# Editing an antibody against the U-box domain of Arabidopsis U-box protein 16

The antibody Fv in this study covered two loops and the flank of a helix on the U-box domain of U-box domain-containing protein 16 from Arabidopsis thaliana. This surface mixed hydrophobic side chains, charged groups and exposed backbone.

Target sequence: NIPADFRCPITLELMRDPVVVATGQTYDRESIDLWIQSGHNTCPKTGQVLKHTSLVPNRALKNLIVLWCRDQKIP

Starting Fv: VH: QVQLQESGPGLVKPSQTLSLTCSFSGFSLTNMFDQVGWIRQPSGKGLEWLAHITHRDVKEYNPSLKSRLTISKDTSKNQVSLKITSVTAADTAVYFCAHLIAGMNIFDYWGQGTLVTVSS VL: DIQMTQSTSSLSASVGDRVTITCRASQSVYNRLNWYQQKPGKAVKLLIYYASNLQSGVPSRFSGSGSGTDYTLTISSLQQEDFATYFCQQAEETPFTFGQGTKLEIK

Here is the predicted structure of the unmutated complex.
């Protein structure tokens, strides 16, 4: 029932802190942090090498998720 | 040395429930990066993805079969199970389980497959 | 659903030949295209992931290319152990779908 755009591509769970990686793909921060800490230097969805590991909050998506959760009465 | 092994009934009568078990080693469903999926291949035909499951019990099913499929796991036993209800001859196939890399959607290690025949 | 088509179902070749197997998607899959090798009675083996990346342990004579809807698997110098069936698979969206396979046979 969770919209696909709100689910992390790695865990398939609702993103709590959506962040954008160097390739423009969005993941949950916890998930992509663990991916990188595990020794991977690639974007999971695209397979491309990440030019940098800086993570940028996806504030628009976060806002949409928060609104959806309120509408669905999810904490 | 990731290994997966399927086990199943061999022969199932129409309308019954087909139950399959995947036993695996070399990984566990204890982290977000390891998932297990089921793929089948009818005789002389292509491969069909059926379902996969994550360590936190998130499940995805092929929509064409979703009403008949149930995937489940037993993390402590390193097992994943698949049930298909109300089987017909169209469910006759070799059934494979495979390790799925989360996020990348790559089936990097497969079992050898187990044949299930649906016949009266 | 994204349909995957391997237009050649069977292909004959000799050891040493250069072989190309093609795969076409019904819509763009953005290089999220994997190639697998299947031999009777054996586990399916991943060869190429995301169109062109060689899986660890796979010989360098295997390569992949393509973009958009059109992808190819190439074996630069065919070996005896390469006679098998080859499948493509799109990883862009569920349901994950596979080509019907191309069986590579000894000429």
């Amino acid at each position: 029932n969770i919209p696909a755009d709100f689910r992390c591509p790695i865990t398939l769970e609702l993103m709590r802190d959506p962040v954008v990686v160097a390739t423009g793909q969005t993941y949950d921060r916890e998930s992509i942090d663990l991916w990188i800490q595990s020794g991977h230097n690639t974007c999971p969805k695209t397979g491309q090498v990440l030019k940098h590991t800086s993570l940028v909050p996806n504030r628009a998506l976060k806002n949409l998720i928060v609104l959806w959760c309120r509408d669905q009465k999810i904490p | 040395q990731v290994q997966l092994q399927e086990s199943g009934p061999g022969l199932v009568k129409p309308s019954q429930t087909l139950s399959l078990t995947c036993s695996f080693s070399g990984f566990s469903l204890t982290n977000m990066f390891d998932q297990v999926g089921w793929i089948r291949q009818p005789s002389g035909k292509g491969l069909e993805w059926l379902a996969h499951i994550t360590h936190r019990d998130v499940k995805e099913y092929n929509p064409s079969l979703k009403s008949r499929l149930t995937i489940s796991k037993d993390t402590s036993k390193n097992q994943v199970s698949l049930k298909i209800t109300s089987v017909t001859a169209a469910d006759t196939a070799v059934y494979f389980c495979a390790h799925l890399i989360a996020g990348m959607n790559i089936f990097d290690y497969w079992g050898q497959g187990t044949l299930v025949t649906v016949s009266s | 659903d994204i349909q995957m088509t391997q237009s050649t179902s069977s292909l004959s070749a000799s050891v040493g030949d250069r072989v190309t197997i093609t795969c076409r998607a019904s819509q763009s899959v953005y290089n999220r295209l994997n190639w697998y090798q299947q031999k009777p009675g054996k586990a399916v083996k991943l060869l190429i992931y995301y169109a062109s990346n060689l899986q660890s342990g796979v010989p360098s004579r295997f390569s992949g290319s393509g973009s958009g809807t059109d992808y190819t698997l190439t074996i630069s110098s065919l070996q005896q152990e390469d006679f098998a069936t080859y499948f493509c698979q799109q990883a862009e969206e569920t349901p994950f779908t596979f080509g019907q396979g191309t069986k590579l046979e000894i000429k």

Nothing was measured in the laboratory, and all structures and effects on binding were computed. Binder residues are marked HC (heavy chain) or LC (light chain) and numbered sequentially along each chain; unmarked residues belong to the target. Each candidate was built from the best design so far, called the baseline, and compared with it.

## Candidate 1

The edit was G to F at HC position 103, in CDR-H3, where glycine had grazed target P9, I10, P44 and K45. In short, predicted binding was far worse, and the baseline stood. The Fv could not be placed reliably on the target. Glycine has no side chain, so this close approach probably left no room for a ring.

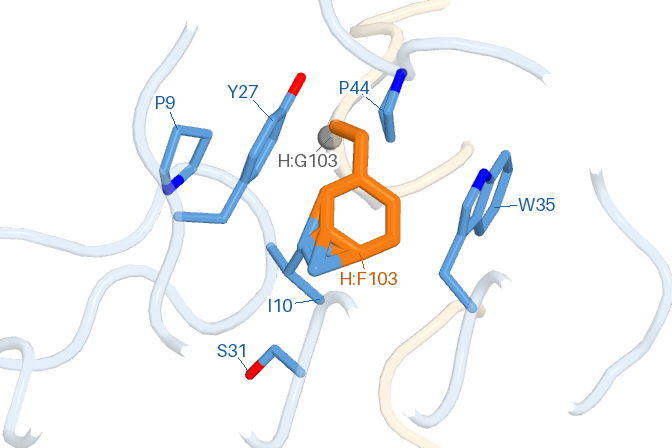
G to F at HC position 103, with the old residue gray, the new orange, and target P9, I10, W35 and P44 among those in blue. Dashes in these pictures mark polar contacts in a single prediction; the text follows the consensus of the predictions, so the two can differ.

## Candidate 2

The edit was M to Q at HC position 32, in CDR-H1, where methionine had rested against target I10, T11, S31 and L34. With glutamine in place, modelled binding was probably worse, so the baseline remained. Glutamine hydrogen-bonded to the side chain and backbone of S31 but left L34, while HC M104 lost W35. The polar gains seemed at best to offset the lost packing.

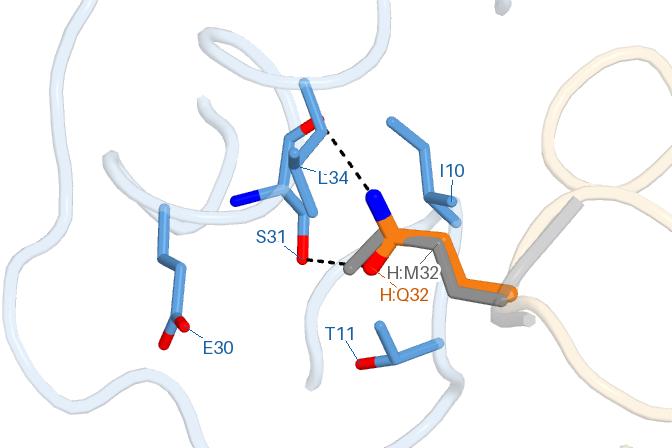
M to Q at HC position 32, beside target I10, T11, S31 and L34.

## Candidate 3

Two edits came together: Y to H at LC position 30 (CDR-L1) and N to R at LC position 53 (CDR-L2). Neither old residue had touched the target consistently. The predicted effect was strongly favorable, and both edits entered the baseline. LC R53 hydrogen-bonded to the backbone of G47, HC F33 gained contact with S38, and LC H30 made no lasting contact. Arginine's reach suits exposed backbone, but the gain could not be assigned to either edit alone.

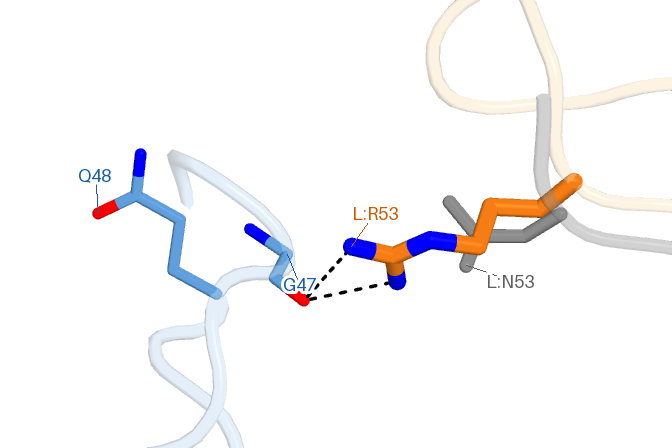
N to R at LC position 53, beside target G47 and Q48.

## Candidate 4

M to Q at HC position 32 was repeated on the new baseline, where methionine had touched I10, T11, S31, L34 and W35. In a word, the prediction was neutral, and methionine stayed. Glutamine again bonded to S31, keeping L34 but losing W35, while HC F33 traded S38 for I10. Hydrogen bonding apparently balanced the hydrophobic loss.

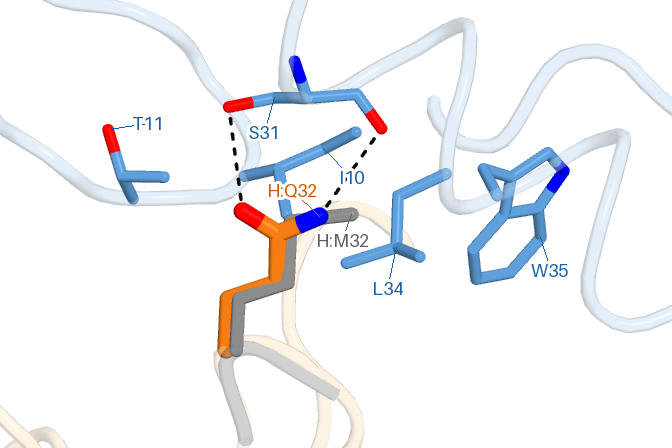
M to Q at HC position 32, with target I10, S31, L34 and W35.

## Candidate 5

The edit was V to M at HC position 58, in CDR-H2, where valine had lain against L12 and E13. The model had the target engaged less well than by the baseline, so valine was kept. Methionine touched the same pair, HC T54 gained L12, and a backbone hydrogen bond from LC Y50 moved from P44 to T46. The longer, more flexible side chain may have disturbed the seating of the Fv.

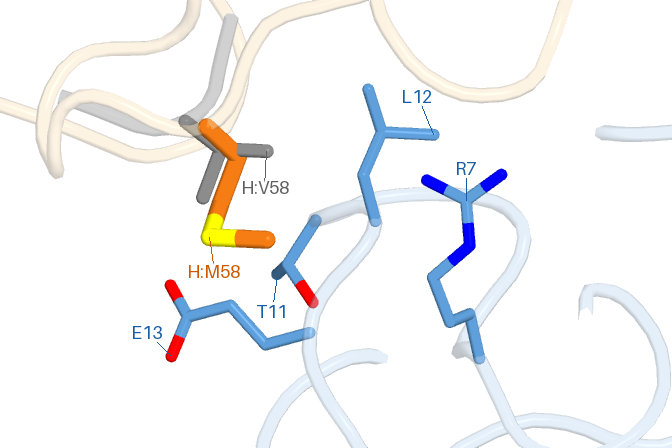
V to M at HC position 58, beside target R7, L12 and E13.

## Candidate 6

The edit was N to D at HC position 105, a CDR-H3 site without persistent target contact. The computed effect on binding was favorable, and this candidate became the baseline. Aspartate made no steady contact either, so contacts did not explain the gain. Its charge may have acted at a distance or influenced the loop's shape.

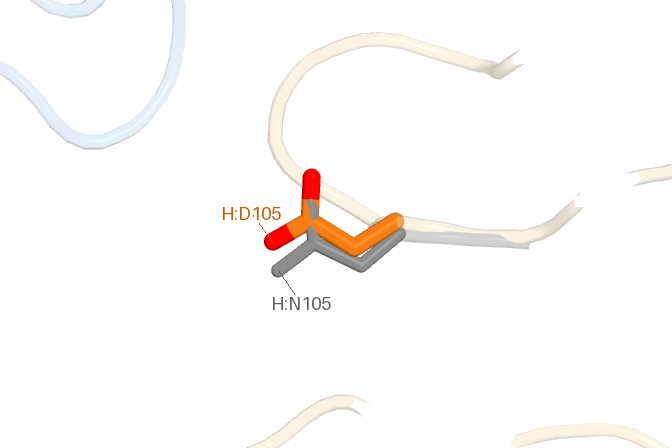
N to D at HC position 105, with no target residue near enough to draw.

## Candidate 7

The edit was T to V at LC position 94, in CDR-L3, where threonine had no regular target partner. The prediction was simply neutral, and the edit was dropped. Valine also found no partner. Small shifts elsewhere, including HC F33 reaching H40 and HC E60 leaving L12, apparently had little net effect.

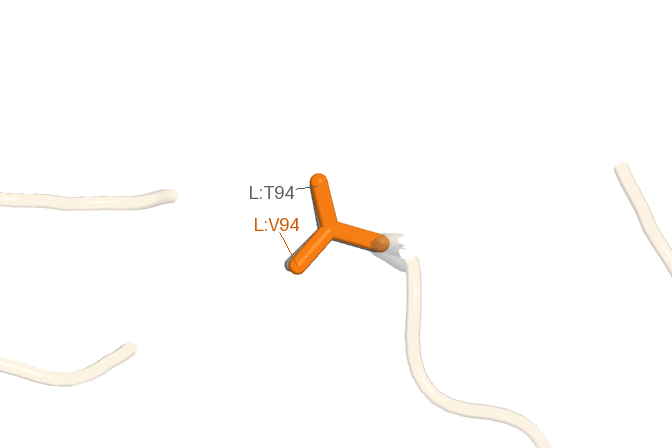
T to V at LC position 94, with no target residue in drawing range.

## Candidate 8

The edit was R to T at LC position 53, where arginine had bonded to the G47 backbone. With threonine in place, the target was predicted to be engaged about as well as by the baseline, which was retained. Threonine made no lasting contact. This suggested that the G47 bond was dispensable, and an uncertain explanation for the gain in candidate 3.

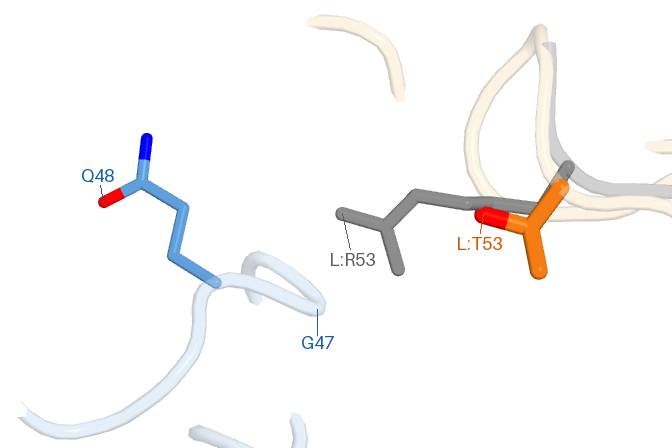
R to T at LC position 53, beside target G47 and Q48.

## Candidate 9

M to Q at HC position 32 recurred, this time replacing a methionine that had contacted I10, T11, S31 and L34. The modelled effect was neutral, leaving the baseline unchanged. Glutamine exchanged L34 packing for hydrogen bonds to S31, seemingly an even trade. HC R56 also came near the like-charged target R16.

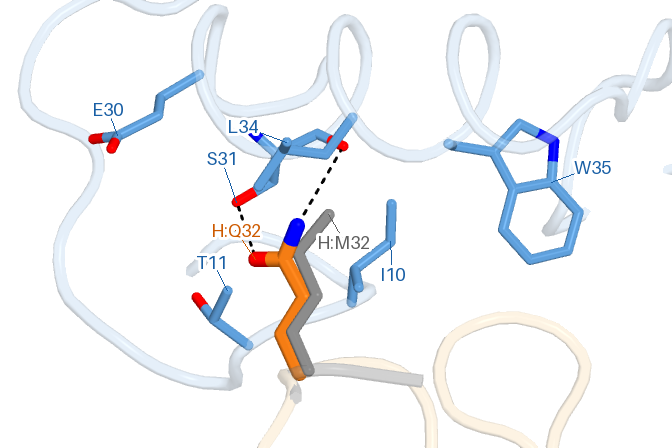
M to Q at HC position 32, among target I10, T11, S31 and L34.

## Candidate 10

The edit was D to N at HC position 34, in CDR-H1, where aspartate had lacked a stable target contact. Put briefly, predicted binding was slightly better, and the edit joined the baseline. Asparagine had no steady partner either, but HC F33 left S38 and took over I10 from HC M32, while HC T54 met L12. Removing the charge may have let the loop settle differently.

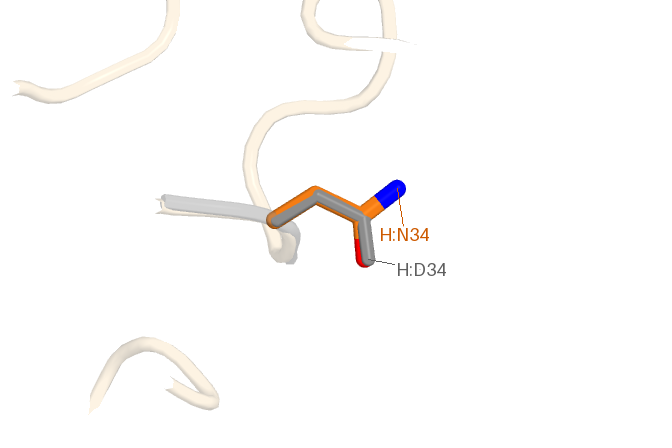
D to N at HC position 34, with no target residue close enough to show.

## Candidate 11

The edits were G to Y at HC position 103 and Y to F at LC position 50, in CDR-L2. The glycine had skimmed P9, I10, P44 and K45; the tyrosine had bonded to the P44 backbone and leaned on T46 and G47. With both edits in place, modelled engagement was far worse, and neither was kept. No reliable binding arrangement emerged. Crowding at HC position 103 was a likely cause, given candidate 1, although losing the LC Y50 hydroxyl could have contributed.

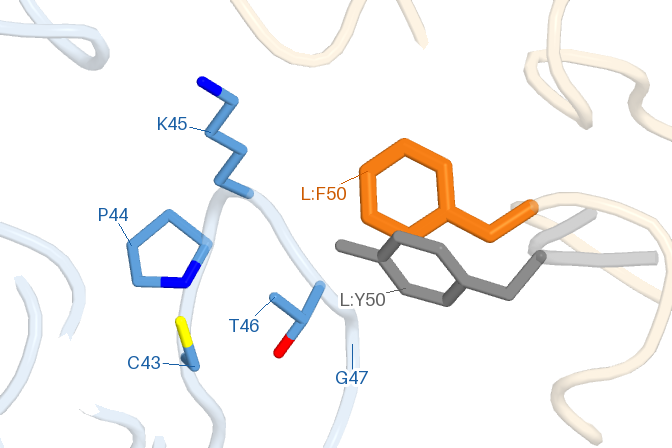
Y to F at LC position 50, beside target P44, K45, T46 and G47.

## Candidate 12

R to T at LC position 53 was tried again, on a baseline where arginine still bonded to the G47 backbone. The predicted effect was neutral, and arginine stayed. Threonine lost the bond with no compensating contacts elsewhere, further evidence that it contributed little.

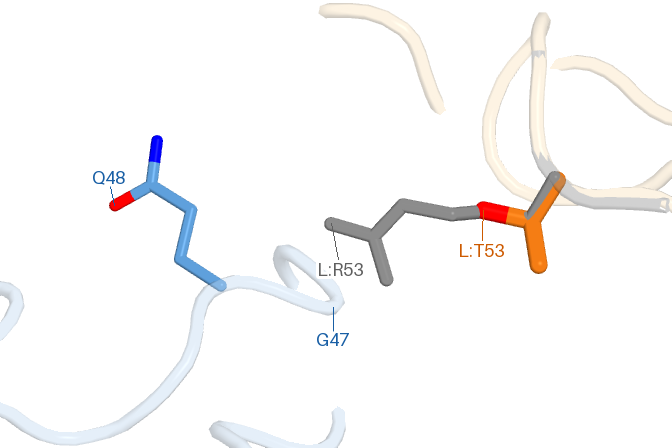
R to T at LC position 53, with target G47 and Q48.

## Candidate 13

The edit was K to T at HC position 59, in CDR-H2, where lysine had made no sustained target contact. Summed up in a word, the computed result was neutral, and the baseline held. Threonine likewise stayed out of contact. Although both neighbors touched the target, this side chain probably pointed away.

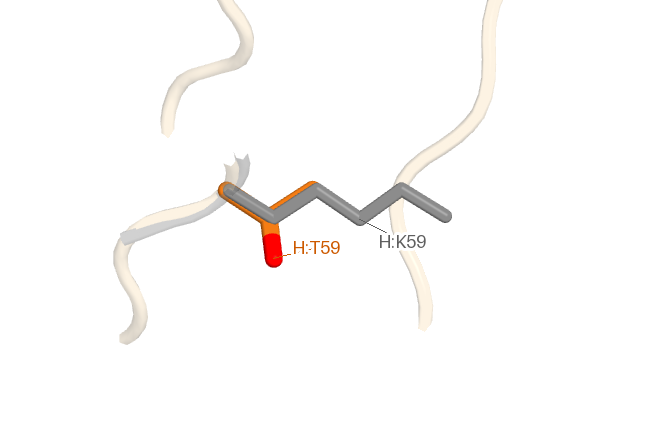
K to T at HC position 59, with no target residue near enough to appear.

## Candidate 14

The edits were T to Y at HC position 54, in CDR-H2, and Y to Q at LC position 50. The threonine had touched L12, while the tyrosine had covered T46 and G47 and bonded to the P44 backbone. The target was predicted to be engaged far less well than by the baseline, and both edits were discarded.

HC Y54 contacted T11 instead of L12, and LC Q50 kept the P44 bond without the packing. HC Q35 lost its hydrogen bond to the I10 backbone, and HC E60 lost L12. Added bulk at one site, a missing ring at the other, or both may have been responsible.

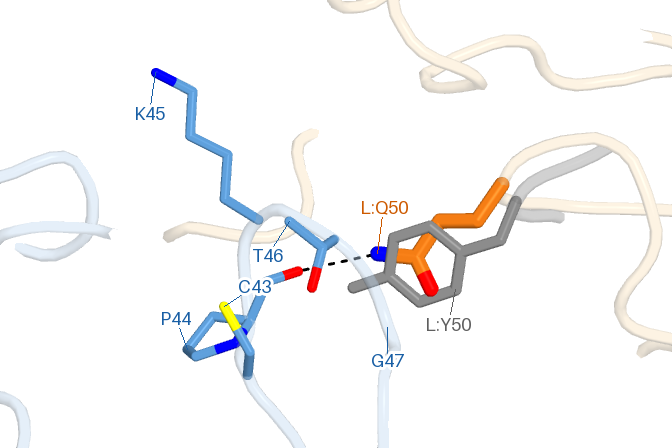
Y to Q at LC position 50, beside target P44, K45, T46 and G47.

## What the target wants from a binder

Candidate 10 was the best design, predicted to bind far better than the start. It carried LC H30, LC R53, HC D105 and HC N34.

Final Fv: VH: QVQLQESGPGLVKPSQTLSLTCSFSGFSLTNMFNQVGWIRQPSGKGLEWLAHITHRDVKEYNPSLKSRLTISKDTSKNQVSLKITSVTAADTAVYFCAHLIAGMDIFDYWGQGTLVTVSS VL: DIQMTQSTSSLSASVGDRVTITCRASQSVHNRLNWYQQKPGKAVKLLIYYASRLQSGVPSRFSGSGSGTDYTLTISSLQQEDFATYFCQQAEETPFTFGQGTKLEIK

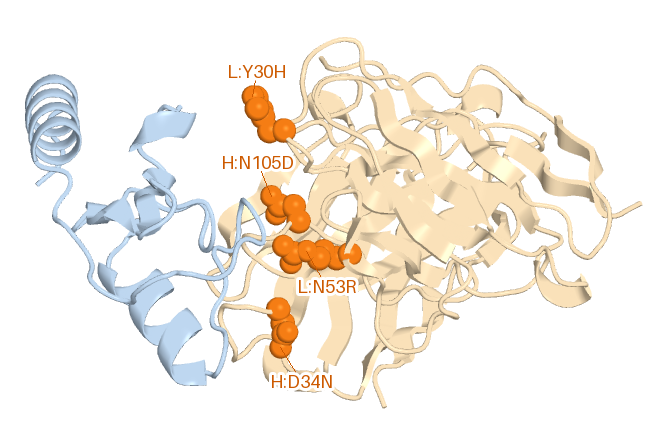
The final complex, with the target pale blue, the binder pale orange and the edited side chains as orange spheres.

The predictions favored keeping the central contacts. Hydrophobic HC M32, HC F33, HC A102 and HC M104 covered the patch formed by I10, L34, W35 and P44. Charged HC R56 and HC E60 formed salt bridges with E13 and R7, respectively, and compact HC T54 and HC V58 met L12. HC Q35 and aromatic LC Y50 hydrogen-bonded to target backbone, while LC R32 lay against K45.

The models tolerated threonine at LC position 53 and, in later baselines, glutamine at HC position 32. They disfavored a ring in place of HC G103, methionine at HC position 58, and HC Y54 paired with LC Q50. Both predicted gains traceable to single edits came from swaps between aspartate and asparagine just beside the contacting residues.